Minibinder substitutions against endolysin

A proline in one of the target's loops was the landmark of this site on endolysin, and the starting 63-residue minibinder gathered aromatic and aliphatic side chains around it. Every structure and binding effect described here was inferred by computation, not observed in an experiment.

Target sequence: MSNFNKAVDIVLAHEGGYVNHPADPGGETKYGISKRSYPNEDIKNLTLTRAKEIYFADFWKPYKYDQIVSDPVATKIFDTAVNTGAKRAFRFAQQAVNTLGKNIGVDGIFGNGTLAAINSVSPDAFLTAYRTIQADYYKSIVAANPSKGVFLRGWLARAAS

Starting binder sequence: MRFSPPFARLFREEYRFLRDSGRLNEASRRHLADFVDFYRSLRAAGFDDDDVEDLYRLFWRGR

Predicted complex (target, then binder):
């Protein structure tokens, strides 16, 4: 099984089935895929196979995940990118390697310098640092917007995973 | 606070989607107002426009 297949299954374990809340600006969603972003998809009848094709084409293939030596590291960054946004997920990775002694820019660009730094550190040390940085980011959002505190438990659980 | 061009574009696109999909109602107008307040709070705390857009997806839109 390719690393994408394992990674996307972990992402999908975090996502729910079909929902269609009238006030949601994304419209109907299934497997985390929204009508707002994919207006030509039949979201209600979206298959798991089709959802995985979308995740591969739009979230995995454009980036360097296949060149990350550690599969758990690649999966963590991918899951975070899908959930929080690619630029922010790559900033977390750059911050993580810097806490481990590297000194690269924190610009959210997944280039060859970032890739080399990720592959040069212990996977376990990287994951520990990454999870801490991600959790602290979510805490800072709630500190700025206390009304969003109701979401924090779920966000922290995803950060720890 | 002045709205940045990226935020103004995001807000306008979401309003248009809600209107064109028949989802523009009292509840969704309230959600858009909450999004403006959210933007203001995040920018005051030093978050940038990339953060605001990413967090909008996290809170309200999905992928």
């Amino acid at each position: 099984m390719s690393n994408f297949n394992k990674a996307v299954d972990i992402v999908l374990a975090h996502e729910g089935g079909y929902v269609n809340h009238p006030a949601d600006p994304g419209g109907e969603t299934k497997y985390g895929i929204s009508k707002r972003s994919y207006p030509n998809e039949d979201i209600k009848n979206l298959t798991l196979t089709r959802a995985k094709e979308i995740y591969f084409a739009d979230f995995w293939k454009p980036y360097k995940y296949d060149q990350i030596v550690s599969d758990p590291v690649a999966t963590k960054i991918f899951d975070t990118a899908v959930n929080t946004g690619a630029k922010r997920a790559f900033r977390f990775a750059q911050q993580a390697v810097n806490t481990l002694g590297k000194n690269i820019g924190v610009d959210g660009i997944f280039g060859n310098g970032t890739l080399a730094a990720i592959n040069s550190v212990s996977p376990d040390a990287f994951l520990t640092a990454y999870r801490t940085i991600q959790a602290d980011y979510y805490k800072s959002i709630v500190a700025a917007n206390p009304s969003k505190g109701v979401f924090l438990r779920g966000w922290l659980a995803r950060a720890a995973s | 606070m002045r709205f940045s061009p990226p935020f103004a574009r995001l807000f306008r696109e979401e309003y248009r989607f809600l209107r064109d999909s028949g989802r523009l109602n009292e509840a969704s107008r309230r959600h858009l107002a909450d999004f403006v307040d959210f933007y203001r709070s995040l920018r005051a705390a030093g978050f940038d426009d990339d953060d605001v857009e990413d967090l909008y997806r996290l809170f309200w839109r999905g992928r």

The proline was target P25, contacted by binder F17, L18, Y56 and W60. Elsewhere, binder F38 and F47 lay along the target helix running from Y137 to A144 and just beyond it, while acidic binder residues faced target K87, R88 and R91. Each mutant was built on the best design so far, and all substitutions were in the binder.

Once F59Y/R63S was made, the binder was predicted to grip more loosely than the starting design, which was retained. In helix 3, F59 had packed against target I141, K148, F151 and W155, whereas tyrosine reached only K148. Serine at the C-terminus gave up the salt bridge from R63 to target E15, along with its hydrogen bonds, and lay against target F151. Either loss could have mattered.

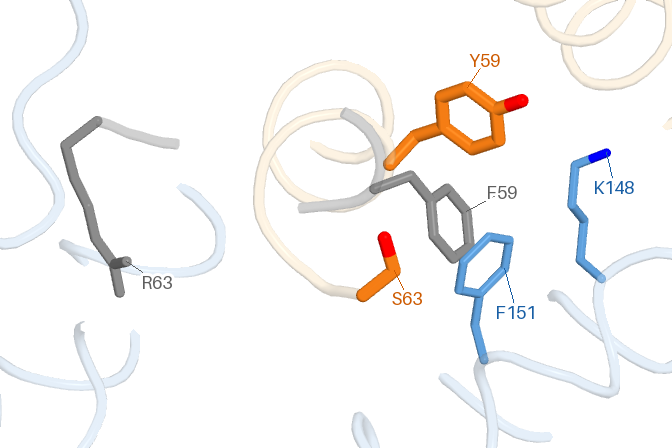
F59Y/R63S near target K148 and F151, with the old binder laid onto the new pose, old side chains in gray, new ones in orange and target residues in blue. The close-ups each come from a single predicted structure, whose polar contacts are dashed; the description keeps to bonds found in a majority of the models.

Relative to the starting design, R61S/G62L was expected to bind about the same, and it was not kept. Serine removed an arginine that had sat close to the like-charged target R36, while leucine packed against that residue. Binder E14 lost its own packing there, so gains and losses may have cancelled.

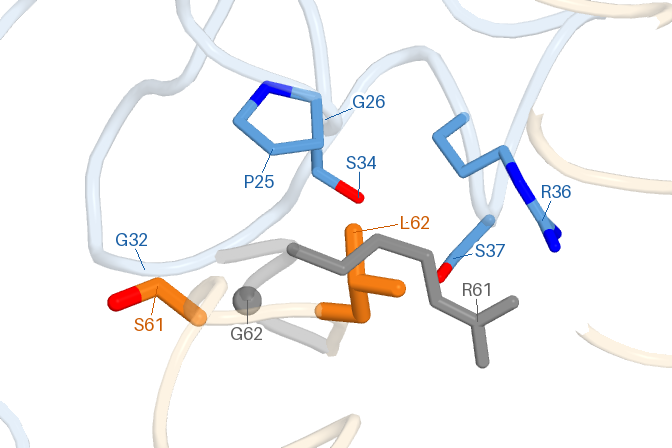
R61S/G62L near target G26, S34 and R36.

The A27E/D49E/D54A mutant was modelled as a better binder and became the best design so far. A54 in helix 3 kept the packing on target T84, added a backbone hydrogen bond to it and reached target R88. The small side chain may have let the helix settle closer, since binder R57 also gained a hydrogen bond to the backbone of target V82. E27 packed against target A23, and position 49 still had no steady contact.

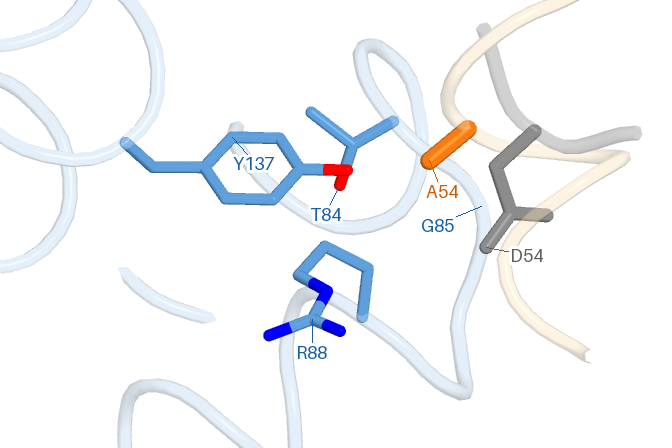
D54A near target T84, G85 and R88.

E27S/L58F left predicted binding essentially unchanged and was set aside. L58 in helix 3 had rested on target Y138 and W155, but phenylalanine met target N83 instead, and the pose shifted. Serine only grazed target A23. New contacts, including a salt bridge from binder D34 to target K148, may have compensated.

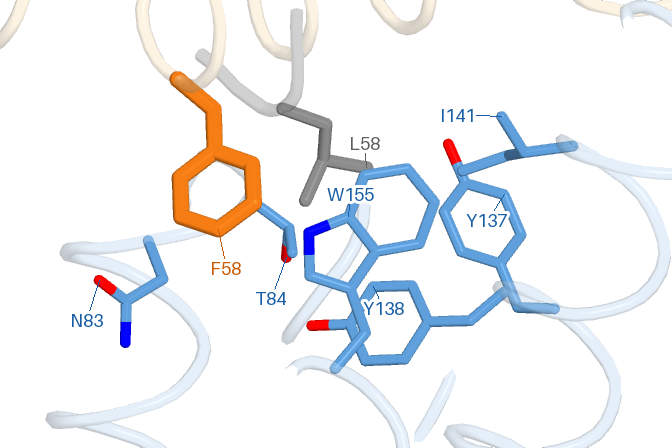
L58F near target N83, Y138 and W155.

With F38W/L42W, the binder fell far short of the best design so far in the prediction, and the mutant was dropped. These helix 2 residues had both packed on target I141, with F38 also reaching target N145 and K148. No reliable pose emerged, so crowding by the tryptophans was only a plausible explanation.

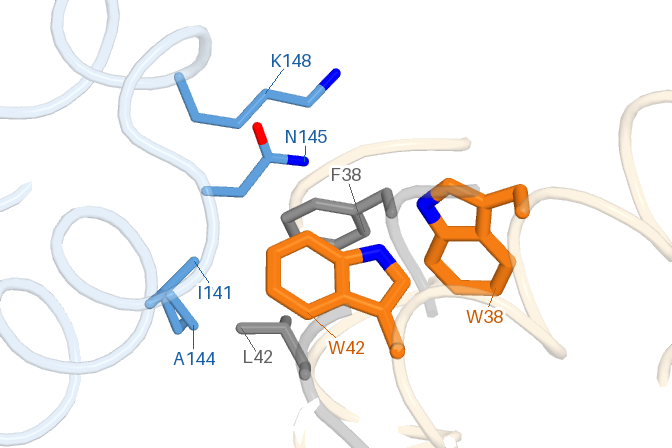
F38W/L42W near target I141, A144, N145 and K148.

Once L10T/D51R/E53M was made, the expected grip was much looser, and the mutant was discarded. Its placement on the target was uncertain. Loop residue D51 had formed a salt bridge with target R88 and a hydrogen bond with target Y137, so arginine there may have been repelled. L10 had made a backbone hydrogen bond to target R36, and E53 had scarcely met the target.

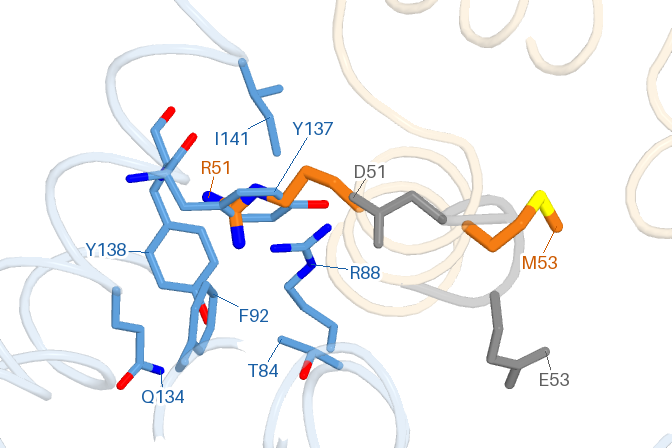
D51R/E53M laid onto the earlier design's pose, near target T84, R88 and Y137.

Relative to the best design so far, E14Q/E27A/A54D was predicted to bind worse and was not adopted. Glutamine in helix 1 traded a salt bridge with target R36 for hydrogen bonds, and A27 still packed on target A23. Restoring D54 removed the backbone hydrogen bond to target T84, and binder R57 lost its bond to target V82. This fitted a preference for alanine at 54 without isolating it.

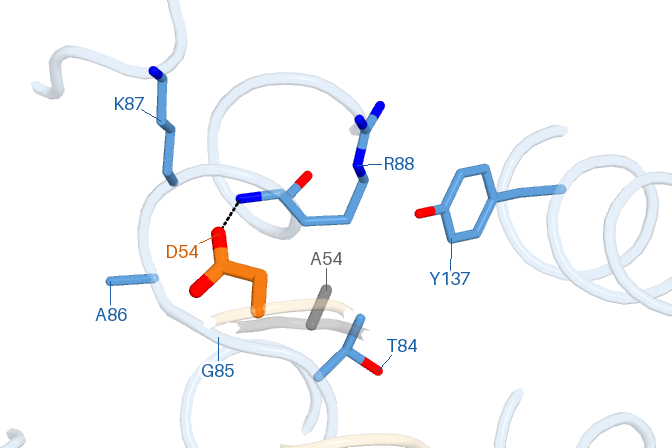
A54D near target T84, G85 and R88.

The F59H/W60F mutant was computed to be a better binder, and both substitutions were carried forward. By this stage F59 packed only on target K148, and histidine turned that contact into a hydrogen bond. Phenylalanine preserved the packing of W60 on target P25 with a smaller ring. A polar partner plausibly suited the lysine, though the two effects were not separated.

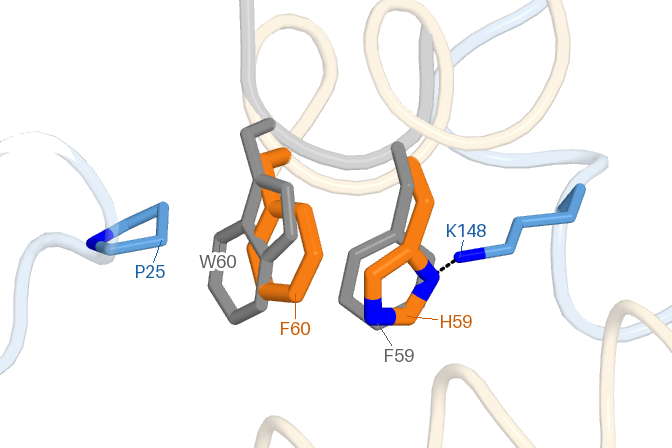
F59H/W60F near target P25 and K148.

R23N/L58F/R61K sharply weakened predicted binding and was rejected. Loop residue R23 had hydrogen-bonded to target N20 and the backbone of target H21 and P22, while the shorter asparagine held no steady contact. K61 sat near the like-charged target R36, and F58 again left target Y138 and W155 for N83. Since L58F had been tolerated in an earlier mutant, the other substitutions were likelier causes.

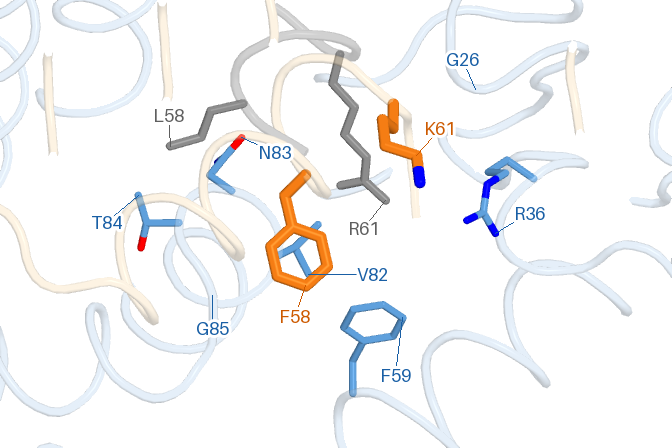
L58F/R61K near target R36, N83 and T84, with the old binder laid onto the new pose.

With E14S/F47I/D48E, the binder outperformed the best design so far in the model and replaced it. Serine kept contact with target P25 but surrendered the salt bridge to target R36. In the loop before helix 3, isoleucine touched only target S140, where phenylalanine had also covered Y137 and I141. E48 kept the salt bridge to target R91 and added a backbone hydrogen bond to target R88, and binder L32 joined the packing on P25. This mixed exchange did not clearly explain the gain.

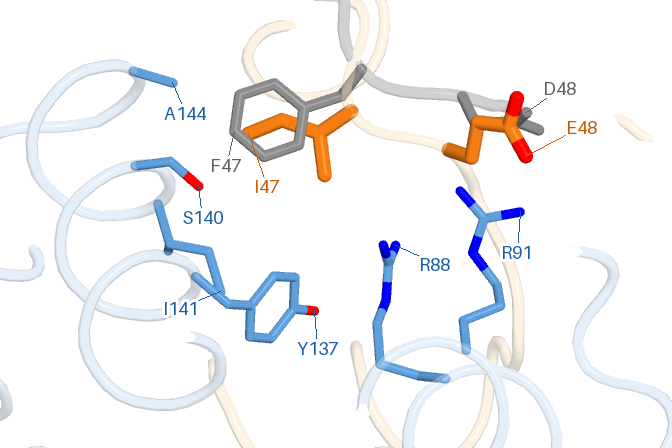
F47I/D48E near target R88, R91 and S140.

Once H31A/S41R was made, the binder was expected to hold the target more tightly, and both helix 2 substitutions were kept. Alanine largely withdrew from target A23. Arginine replaced a serine hydrogen bond to target N145 with packing on that residue, and binder L58 gained contact with target Y137. The longer side chain may have covered this edge better, but the contacts offered little further explanation.

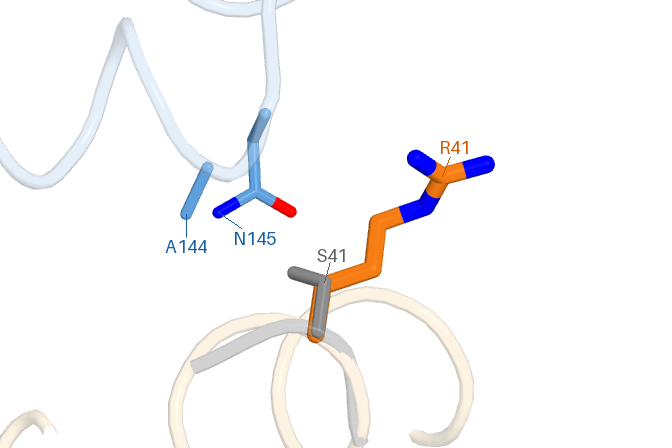
S41R near target A144 and N145.

Relative to the best design so far, E27L/L32E/R57M was predicted to bind much worse and went no further. The model could not place it with confidence. Glutamate put a charge where L32 had packed on target P25, methionine could not reproduce the hydrogen bond from R57 to the backbone of target V82, and leucine replaced the glutamate lying on target A23. Any of these could have contributed.

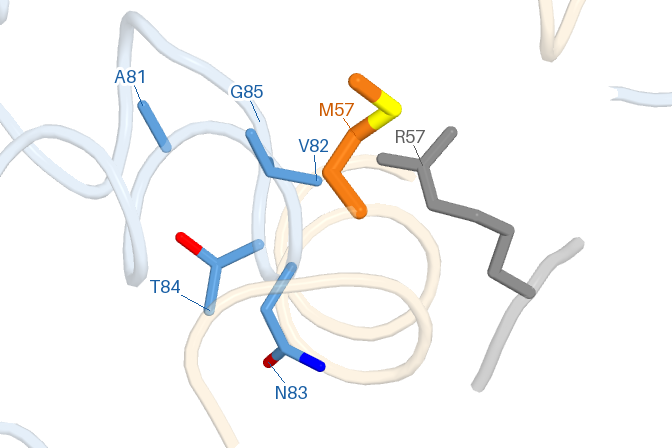
R57M laid onto the earlier design's pose, near target V82, N83 and T84.

The F11L/E53D mutant was predicted to be about as good a binder as the best design so far, which stayed in place. Position 11 in helix 1 had no steady target contact with either side chain. The shorter aspartate lost the salt bridge from E53 to target R36, suggesting that this pairing contributed little.

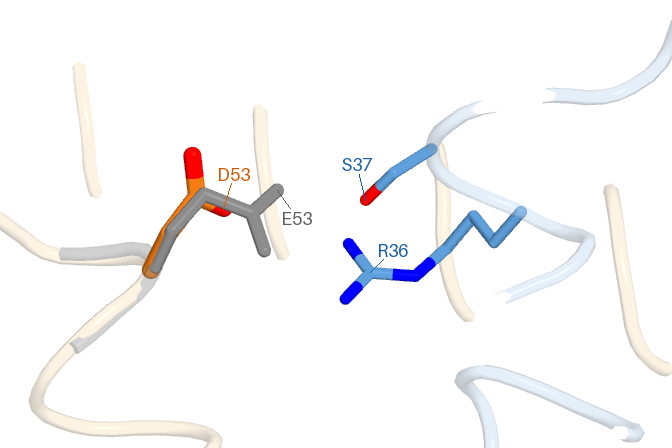
E53D near target R36 and S37.

F38R/L55V/R57Y greatly weakened modelled binding and was not retained. R38 lost the packing on target I141 and brought a positive charge beside target K148, a likely penalty. Valine lost the marginal contact of L55 with target Y137. Tyrosine exchanged the bond to the backbone of target V82 for hydrogen bonds to target E15 and R158, but neither these nor new salt bridges elsewhere made up the difference.

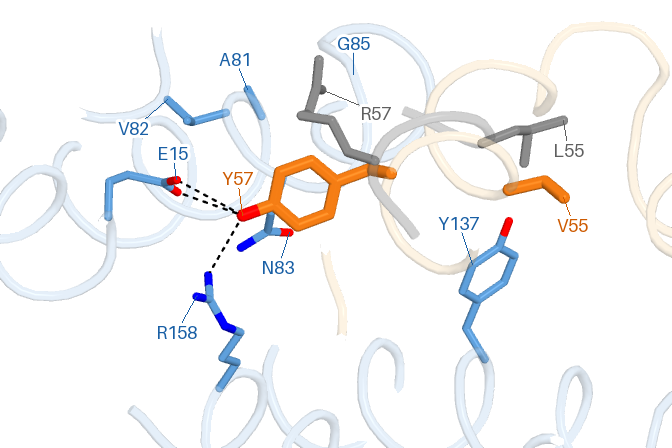
L55V/R57Y near target E15, V82, Y137 and R158.

With F17D/A54Q, the binder was computed to underperform by a wide margin, and the mutant was abandoned. No dependable pose was found. F17 in helix 1 had spread across target P25, G26, G27, K35 and R36, a surface that a small, charged aspartate was unlikely to cover. Glutamine also added bulk where A54 had sat against target T84.

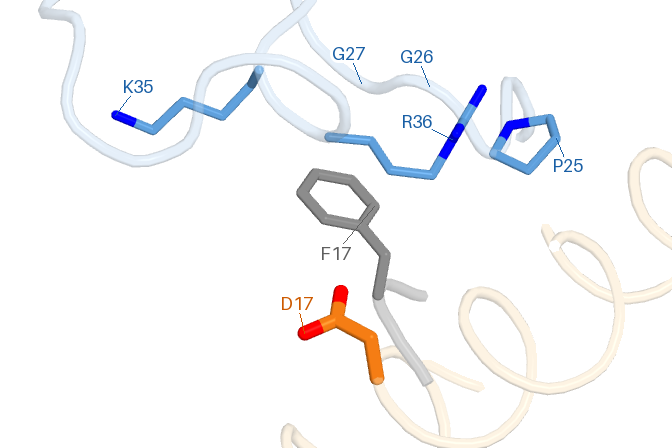
F17D laid onto the earlier design's pose, near target P25, G26, G27, K35 and R36.

Once Y56L/R57K was made, the predicted grip was far looser, and the substitutions were not kept. Y56 had packed along target D24, P25 and G26, hydrogen-bonding to D24 and the backbone of G26. Leucine kept only the proline contact. Lysine preserved the charge of R57 but not its bond to target V82. The pose shifted, and binder D50 lost its hold on target K87 and R88.

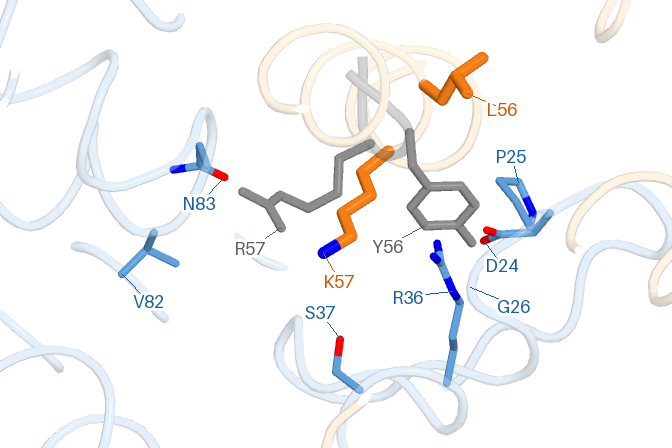
Y56L/R57K near target D24, P25, G26 and V82.

The best design overall carried E14S/A27E/H31A/S41R/F47I/D48E/D49E/D54A/F59H/W60F. It had a confidently modelled interface and was predicted to bind far better than the start.

Final binder sequence: MRFSPPFARLFRESYRFLRDSGRLNEESRRALADFVDFYRRLRAAGIEEDDVEALYRLHFRGR

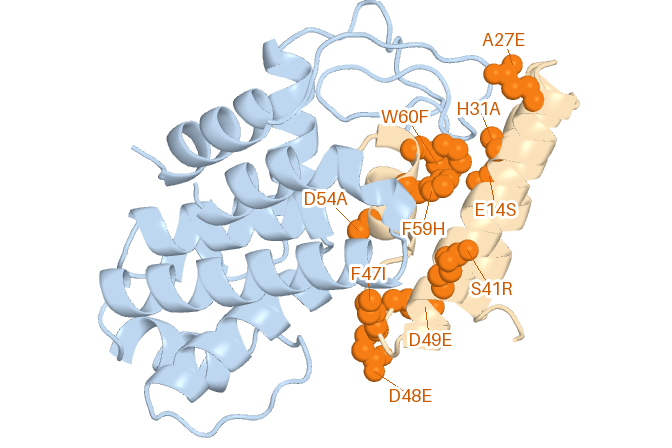
The whole final complex, with the target in pale blue, the binder in pale orange and side chains that differ from the start as orange spheres.

The predictions favored nonpolar cover for target P25 from binder F17, L18, L32 and F60, with Y56 and R23 hydrogen-bonding to the same target loop. They also favored F38 and L42 against target I141, a small A54 against target T84, R57 reaching the backbone of target V82, and H59 as a polar partner for target K148. Acidic side chains at binder 48, 50 and 51 suited the basic patch around target R88 and R91, while salt bridges to target R36 appeared dispensable.

The predictions disfavored mutants with acids at binder 17 or 32, arginine at 38 or 51, tryptophans at 38 and 42 together, larger side chains at 54, or replacements for R23, Y56 or R57. Because every mutant combined substitutions, these preferences remained inferences about the individual positions.